# Designing a nanobody against an SMI1/KNR4 family protein

The target is an SMI1/KNR4 family protein from Enterobacteriaceae: MDKLDLINAFKKLNIPENTYSIDEVNNETLCLIMENGKWIVFYSEKGGRTDPEYFDDEESACKAFLYEVQDMLNHL

The starting nanobody, numbered sequentially along its chain: QLQLVESGGGLVQAGGSMRLSCAASRNTHIRVMGWHRQAPGKQRELVAKIVAGSPFYADSVKGRFTISRDNTKNTVYLQMNSLKVEDTAVYYCAAYSGFTREYYWGQGTQVTVSS

Modelled complex:
């Protein structure tokens, strides 16, 4: 799974675009970025990064990001 | 630990409006906040939730209720308009933490809609 596959999965699942950010950091979204040779998944809140996870490759990061976005949406 | 404190609630006539508020303690890691309700003798049901700024509603309240969250995400509001007798219930604030993967609940506030 690369970023294009991830975006296509979000469209198929009707994931609201304002819940996540790819290659950018918008406050109050789950974020996927690459920084200093590492892929990073985190939630942006109050001007900071919370619960960061680091990955060596795009596939692992994209799979984790898909899971985290769905987890956030499928509770309550 | 994370605490949720509801305010608002009380008695209102059918067709009226009421606003509920829920403040979370100054804990971070809360990605989802919302409201459930439980009428006497019925199961607790989702009313509305807000996920990263995206609101979601039960079909029974769409167009009448509005959920919002302030910019700090520590407080969530439920604006209830065009209230019906069947909206009578105890309303519970709820939160889900993406960090602990746990649900947190307030103690509830009674909303009574009289005809």

All structures and binding changes here are computational predictions, not measurements.

## CDR1 and CDR3

Round 1 changes the nanobody's arginine 31 to histidine and tyrosine 103 to leucine, and the modelled interaction gets weaker. His31 still lies against target Tyr43 and Met72 but lacks arginine's salt bridges to Asp51 and Glu68. Leu103 touches target Leu76 but gives up tyrosine's hydrogen bonds to His75 and the Leu76 backbone. Either loss could be responsible.

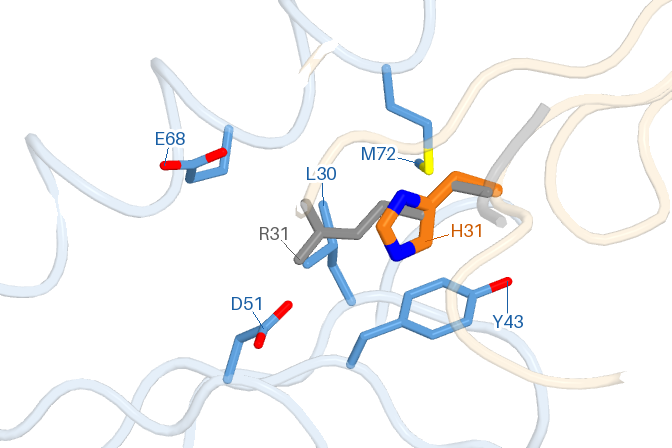
Arginine 31 to histidine near target Asp51 and Glu68, with the old side chain gray, the new one orange and target residues blue. These views use one predicted model apiece and draw its polar contacts as dashes; only those that persist from model to model count as bonds in the text.

Round 2 tries arginine 31 to tryptophan alone, which is predicted to impair binding. The indole covers target Tyr43 and Met72 and reaches Leu30, but the salt bridges disappear again. Extra hydrophobic contact seems a poor substitute for positive charge here.

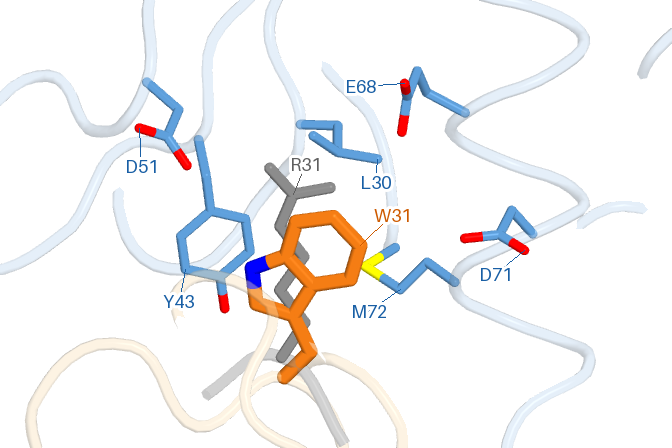
Arginine 31 to tryptophan among target Leu30, Tyr43, Asp51, Glu68 and Met72.

In round 3, valine 32 to methionine and alanine 94 to threonine greatly reduce predicted binding. Both original residues sit against target Leu76, with Val32 also meeting Met72. Larger side chains may crowd this spot, but the variant cannot be placed reliably enough to tell.

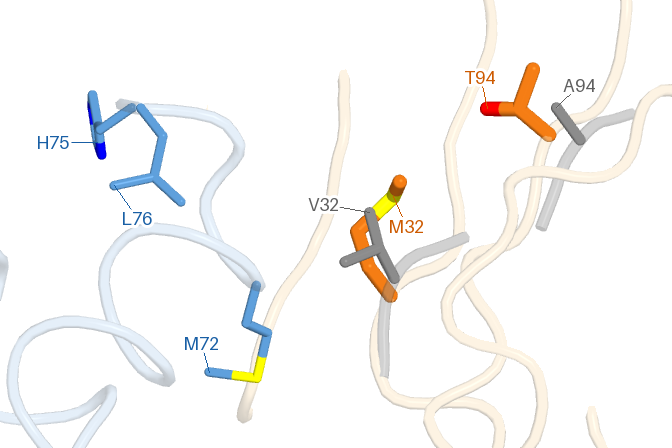
Valine 32 to methionine and alanine 94 to threonine beside target Met72, His75 and Leu76.

Round 4 pairs methionine 33 to aspartate with glycine 98 to isoleucine and is predicted to destabilize the complex severely. Binder Met33 only grazes target Leu76, Gly98 has no consistent partner, and the variant's placement is uncertain, so contacts offer no explanation. Disturbed folding or loop shape is one possibility.

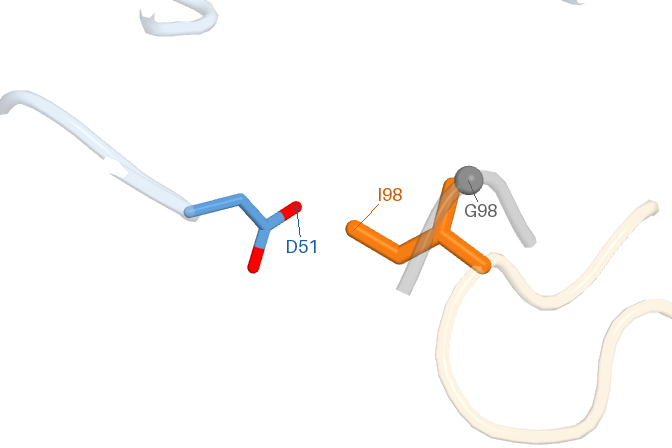
Glycine 98 to isoleucine near target Asp51, with the variant overlaid on the earlier pose.

## CDR1 and CDR2

Round 5 changes threonine 28 to aspartate and glycine 53 to asparagine. Predicted binding is improved, and both mutations carry forward. Where glycine only brushed target Asn18, Asn53 hydrogen-bonds to it through its own main chain and also bonds to the backbone of target Asn27 and Glu28. Binder Lys73 gains a salt bridge to target Glu28, although binder Tyr96 and Phe99 let go of target Asp71 and Asp51, respectively. Binder position 28 stays peripheral, making asparagine the likelier contributor, though it is never tested alone.

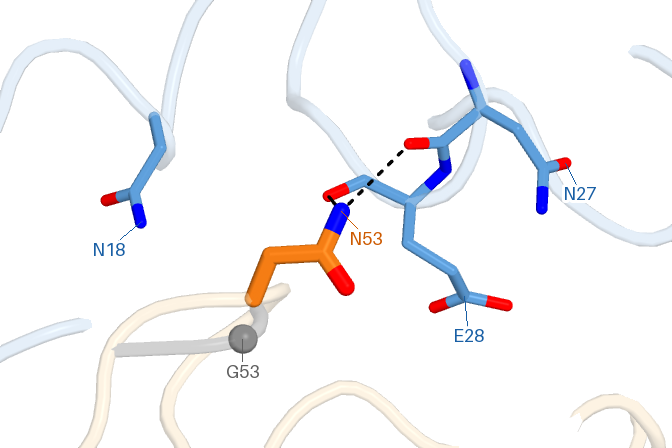
Glycine 53 to asparagine beside target Asn18, Asn27 and Glu28.

With valine 51 to leucine in round 6, the modelled interaction gets much weaker than in the best design so far. Leucine keeps valine's contacts with target Met72 and Leu73 and adds Thr19, but binder His29 loses its hold on target Thr50 and Asp51. The longer side chain may shift the nanobody enough to unseat CDR1.

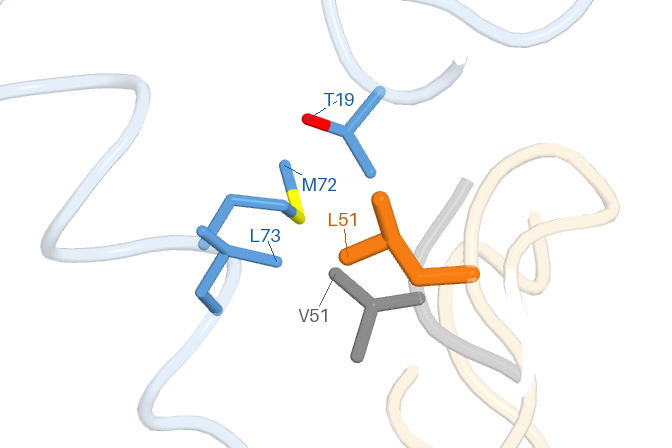
Valine 51 to leucine with target Thr19, Met72 and Leu73.

Round 7, asparagine 27 to tyrosine with serine 54 to alanine, is predicted to stabilize the complex, and the pair is kept. Tyr27 rests against target Lys46, which asparagine hardly reached. Ala54 retains serine's contact with target Pro16, plausibly a better match for that nonpolar ring. Nearby, binder Asn53 engages target Asn18 more fully, and binder Ala52 regains target Tyr43. Either mutation could supply the benefit.

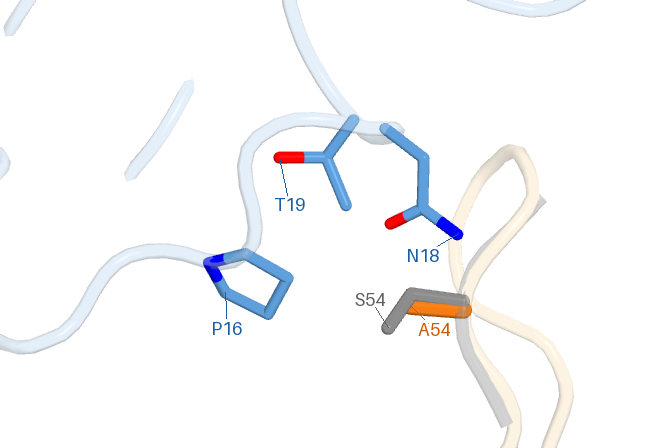
Serine 54 to alanine near target Pro16, Asn18 and Thr19.

Round 8 takes tyrosine 27 to aspartate and alanine 52 to arginine, a combination predicted to be very harmful. Asp27 loses the contact with target Lys46. Arg52 leaves alanine's niche among target Thr19, Tyr43 and Met72 for Glu28, Thr29 and the Asn18 backbone, suggesting it is too large to fit. Binder His29 again parts from target Thr50 and Asp51.

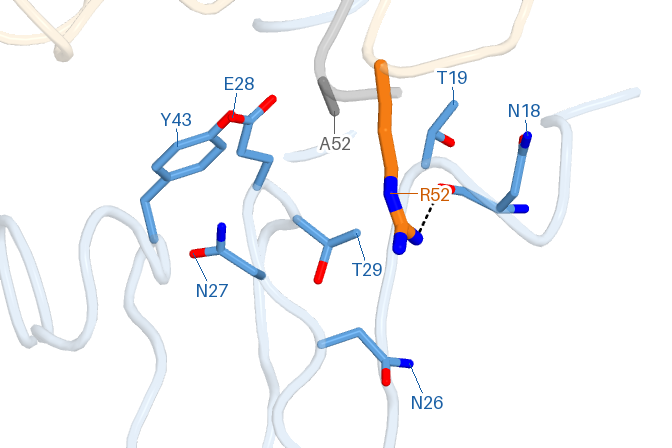
Alanine 52 to arginine among target Asn18, Thr19, Glu28, Thr29 and Tyr43.

## Around the target's C-terminus

In round 9, tyrosine 103 to aspartate is predicted to improve binding and joins the best design so far. Aspartate still hydrogen-bonds to target His75 and touches His75 and Leu76, though the bond to the Leu76 backbone goes. Framework Trp105 now meets Leu76, while binder Tyr96 loses some contacts. The smaller side chain may let the target's tail settle against the tryptophan.

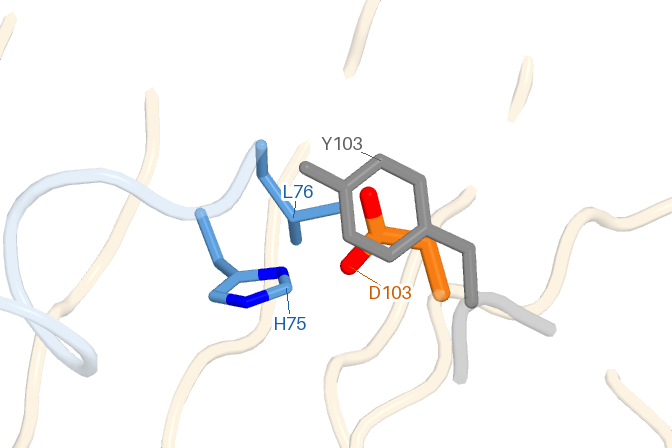
Tyrosine 103 to aspartate beside target His75 and Leu76.

Round 10 changes lysine 49 to phenylalanine, and predicted binding drops sharply. Lysine lies against target Leu76 and hydrogen-bonds to the backbone of Leu73 and His75, where a helix ends. Exposed carbonyls at a helix end suit an ammonium group. Phenylalanine cannot donate those bonds and finds no lasting contact, and binder Asn53 also loses its bonds to the target backbone.

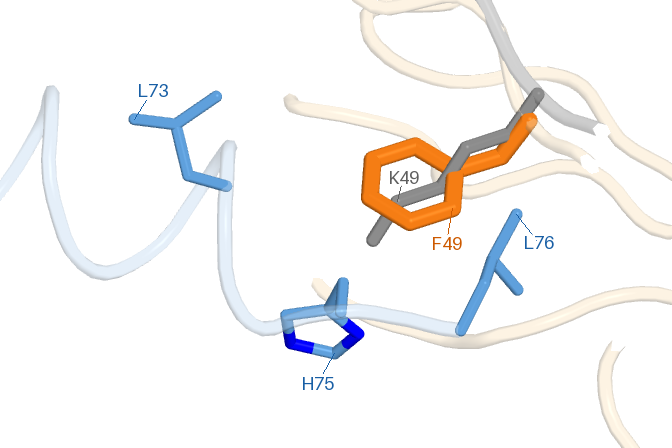
Lysine 49 to phenylalanine near target Leu73, His75 and Leu76.

Round 11 combines aspartate 28 to glutamine with lysine 49 to phenylalanine and is predicted to impair binding severely. No dependable binding geometry emerges. Since binder Asp28 only skims target Glu45, and the lysine mutation does great damage alone, the latter is the probable cause.

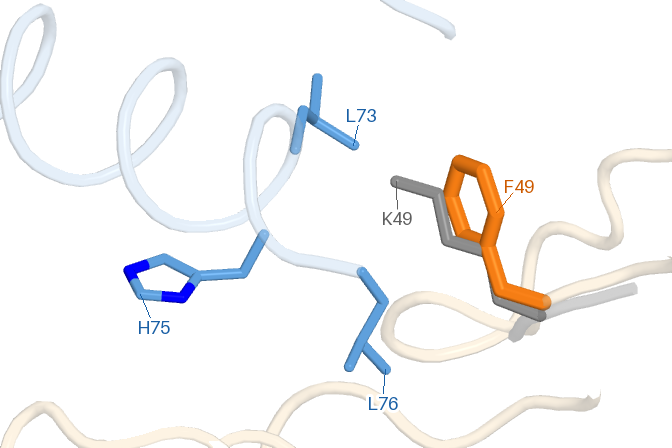
Lysine 49 to phenylalanine in the double mutant, with target Leu73, His75 and Leu76.

## The target's acidic surface

Histidine 29 to asparagine and phenylalanine 56 to glutamate, in round 12, weaken the modelled interaction. His29 hydrogen-bonds to target Asp51 and, through its backbone, to Glu45, while leaning on Thr50; asparagine scarcely reaches them. Glu56 abandons phenylalanine's hydrophobic contacts with target Pro16 and Leu73. Both losses may matter.

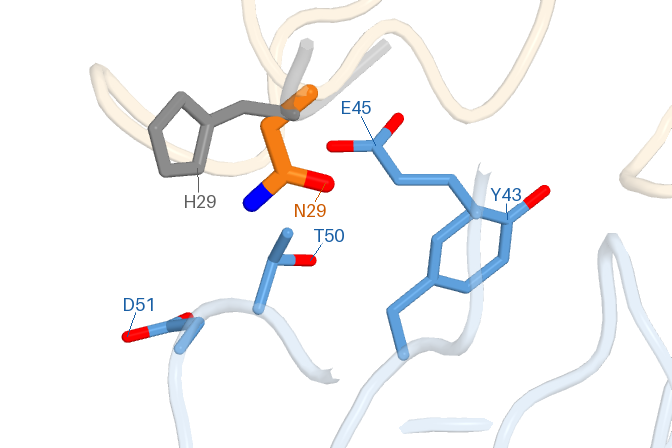
Histidine 29 to asparagine near target Tyr43, Glu45, Thr50 and Asp51.

Round 13 changes arginine 101 to lysine, leaving predicted binding essentially unchanged. Lysine keeps the salt bridge to target Glu68 but not the one to Asp71, which therefore looks dispensable. The design retains arginine.

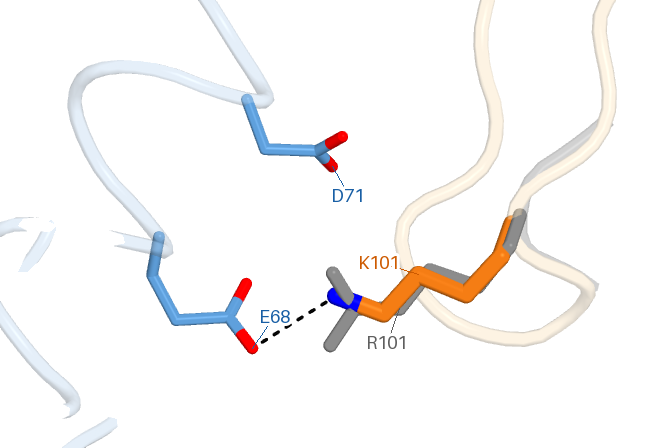
Arginine 101 to lysine with target Glu68 and Asp71.

Round 14, isoleucine 30 to arginine, is predicted to destabilize the complex greatly. Isoleucine has little contact with the target, whereas arginine forms a salt bridge with its Glu28. However, binder His29 loses its hydrogen bonds to target Glu45 and Asp51, so the new ion pair apparently costs CDR1 its seating.

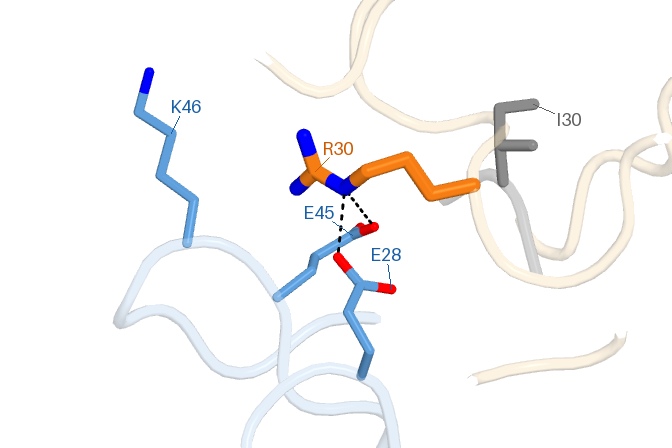
Isoleucine 30 to arginine near target Glu28, Glu45 and Lys46.

## The surface from target Thr19 to Leu76

Round 15 changes aspartate 28 to arginine and alanine 52 to valine, and the modelled interaction gets far weaker. Arg28 gains hydrogen bonds to the backbone of target Glu45 and Lys46, and Val52 keeps alanine's partners. Yet binder Lys73 loses target Glu28, and binder Asn53 loses target Asn27. Either mutation might displace these neighbors.

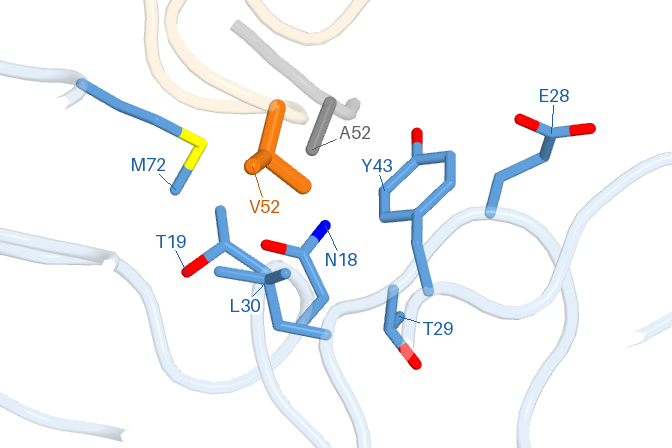
Alanine 52 to valine among target Thr19, Tyr43 and Met72.

In round 16, alanine 52 to tryptophan with tyrosine 96 to lysine is predicted to be very harmful. The variant has no trustworthy placement. Tryptophan probably overfills alanine's niche, but removing Tyr96, which by now hydrogen-bonds to target Asp71 again and touches His75, could also contribute.

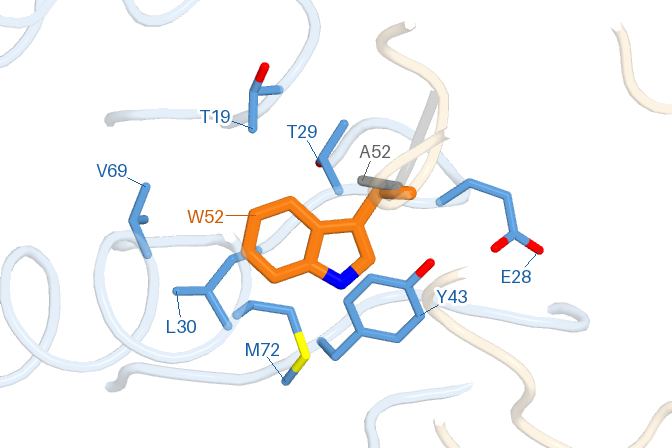
Alanine 52 to tryptophan among target Thr19, Leu30, Tyr43, Val69 and Met72.

Glycine 34 to phenylalanine, in round 17, strongly reduces predicted binding. The ring reaches target His75 and Leu76, where glycine made almost no contact, but binder Val32 and Lys49 lose their packing against Leu76. Glycine seems to leave room that the target's leucine needs.

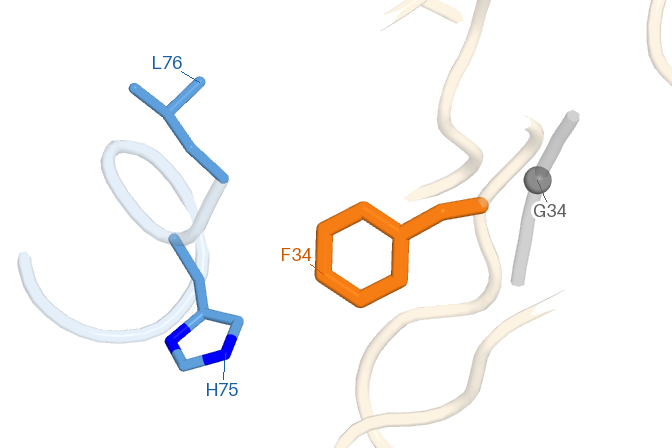
Glycine 34 to phenylalanine beside target His75 and Leu76.

Round 18 pairs valine 51 to isoleucine with glycine 98 to serine and is predicted to impair binding. Ile51 keeps target Met72 and Leu73, and Ser98 adds a hydrogen bond to target Asp51. Binder Phe56 and Lys73, however, lose target Leu73 and Glu28, respectively. Extra bulk at binder position 51 would fit the leucine result, though serine's effect cannot be separated.

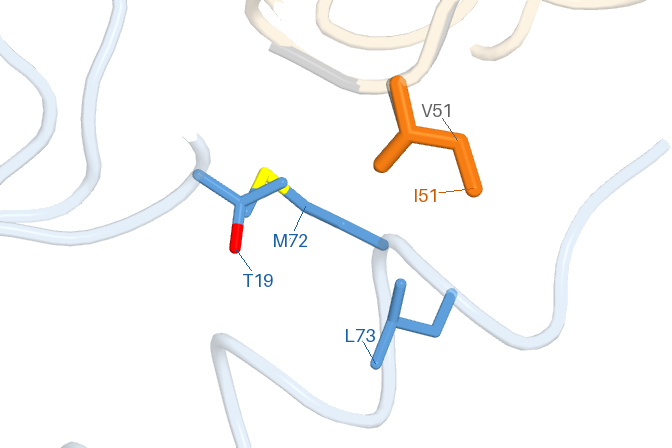
Valine 51 to isoleucine with target Thr19, Met72 and Leu73.

## The whole interface

The best design overall comes from round 9 and is predicted to bind far better than the start. It carries Tyr27, Asp28, Asn53, Ala54 and Asp103: QLQLVESGGGLVQAGGSMRLSCAASRYDHIRVMGWHRQAPGKQRELVAKIVANAPFYADSVKGRFTISRDNTKNTVYLQMNSLKVEDTAVYYCAAYSGFTREDYWGQGTQVTVSS

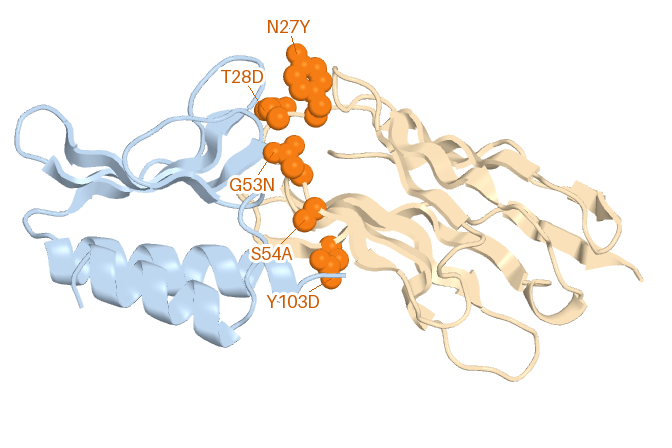
The final complex, with the target pale blue, the nanobody pale orange and its changed side chains as orange spheres.

The predictions favor a binder that answers the target's acidic surface with Arg31, Lys73 and either arginine or lysine at 101, while His29 stays hydrogen-bonded to target Glu45 and Asp51. They also favor donors for exposed target backbone: Lys49 at the helix end and probably Asn53 beside target Asn18, Asn27 and Glu28.

Against the hydrophobic surface, the preferred binder has compact Val51 and Ala52, flanked by Ala54 and Phe56. It receives target Leu76 among Val32, His36, Ala94 and Trp105, with Gly34 leaving space and a short polar residue at 103 bonding to target His75. The changes to avoid are removing the positive charge at 31 or 49, enlarging 34 or 51 (and probably 32, 52 or 94), and gaining a new contact at the cost of those made by His29, Asn53 or Lys73.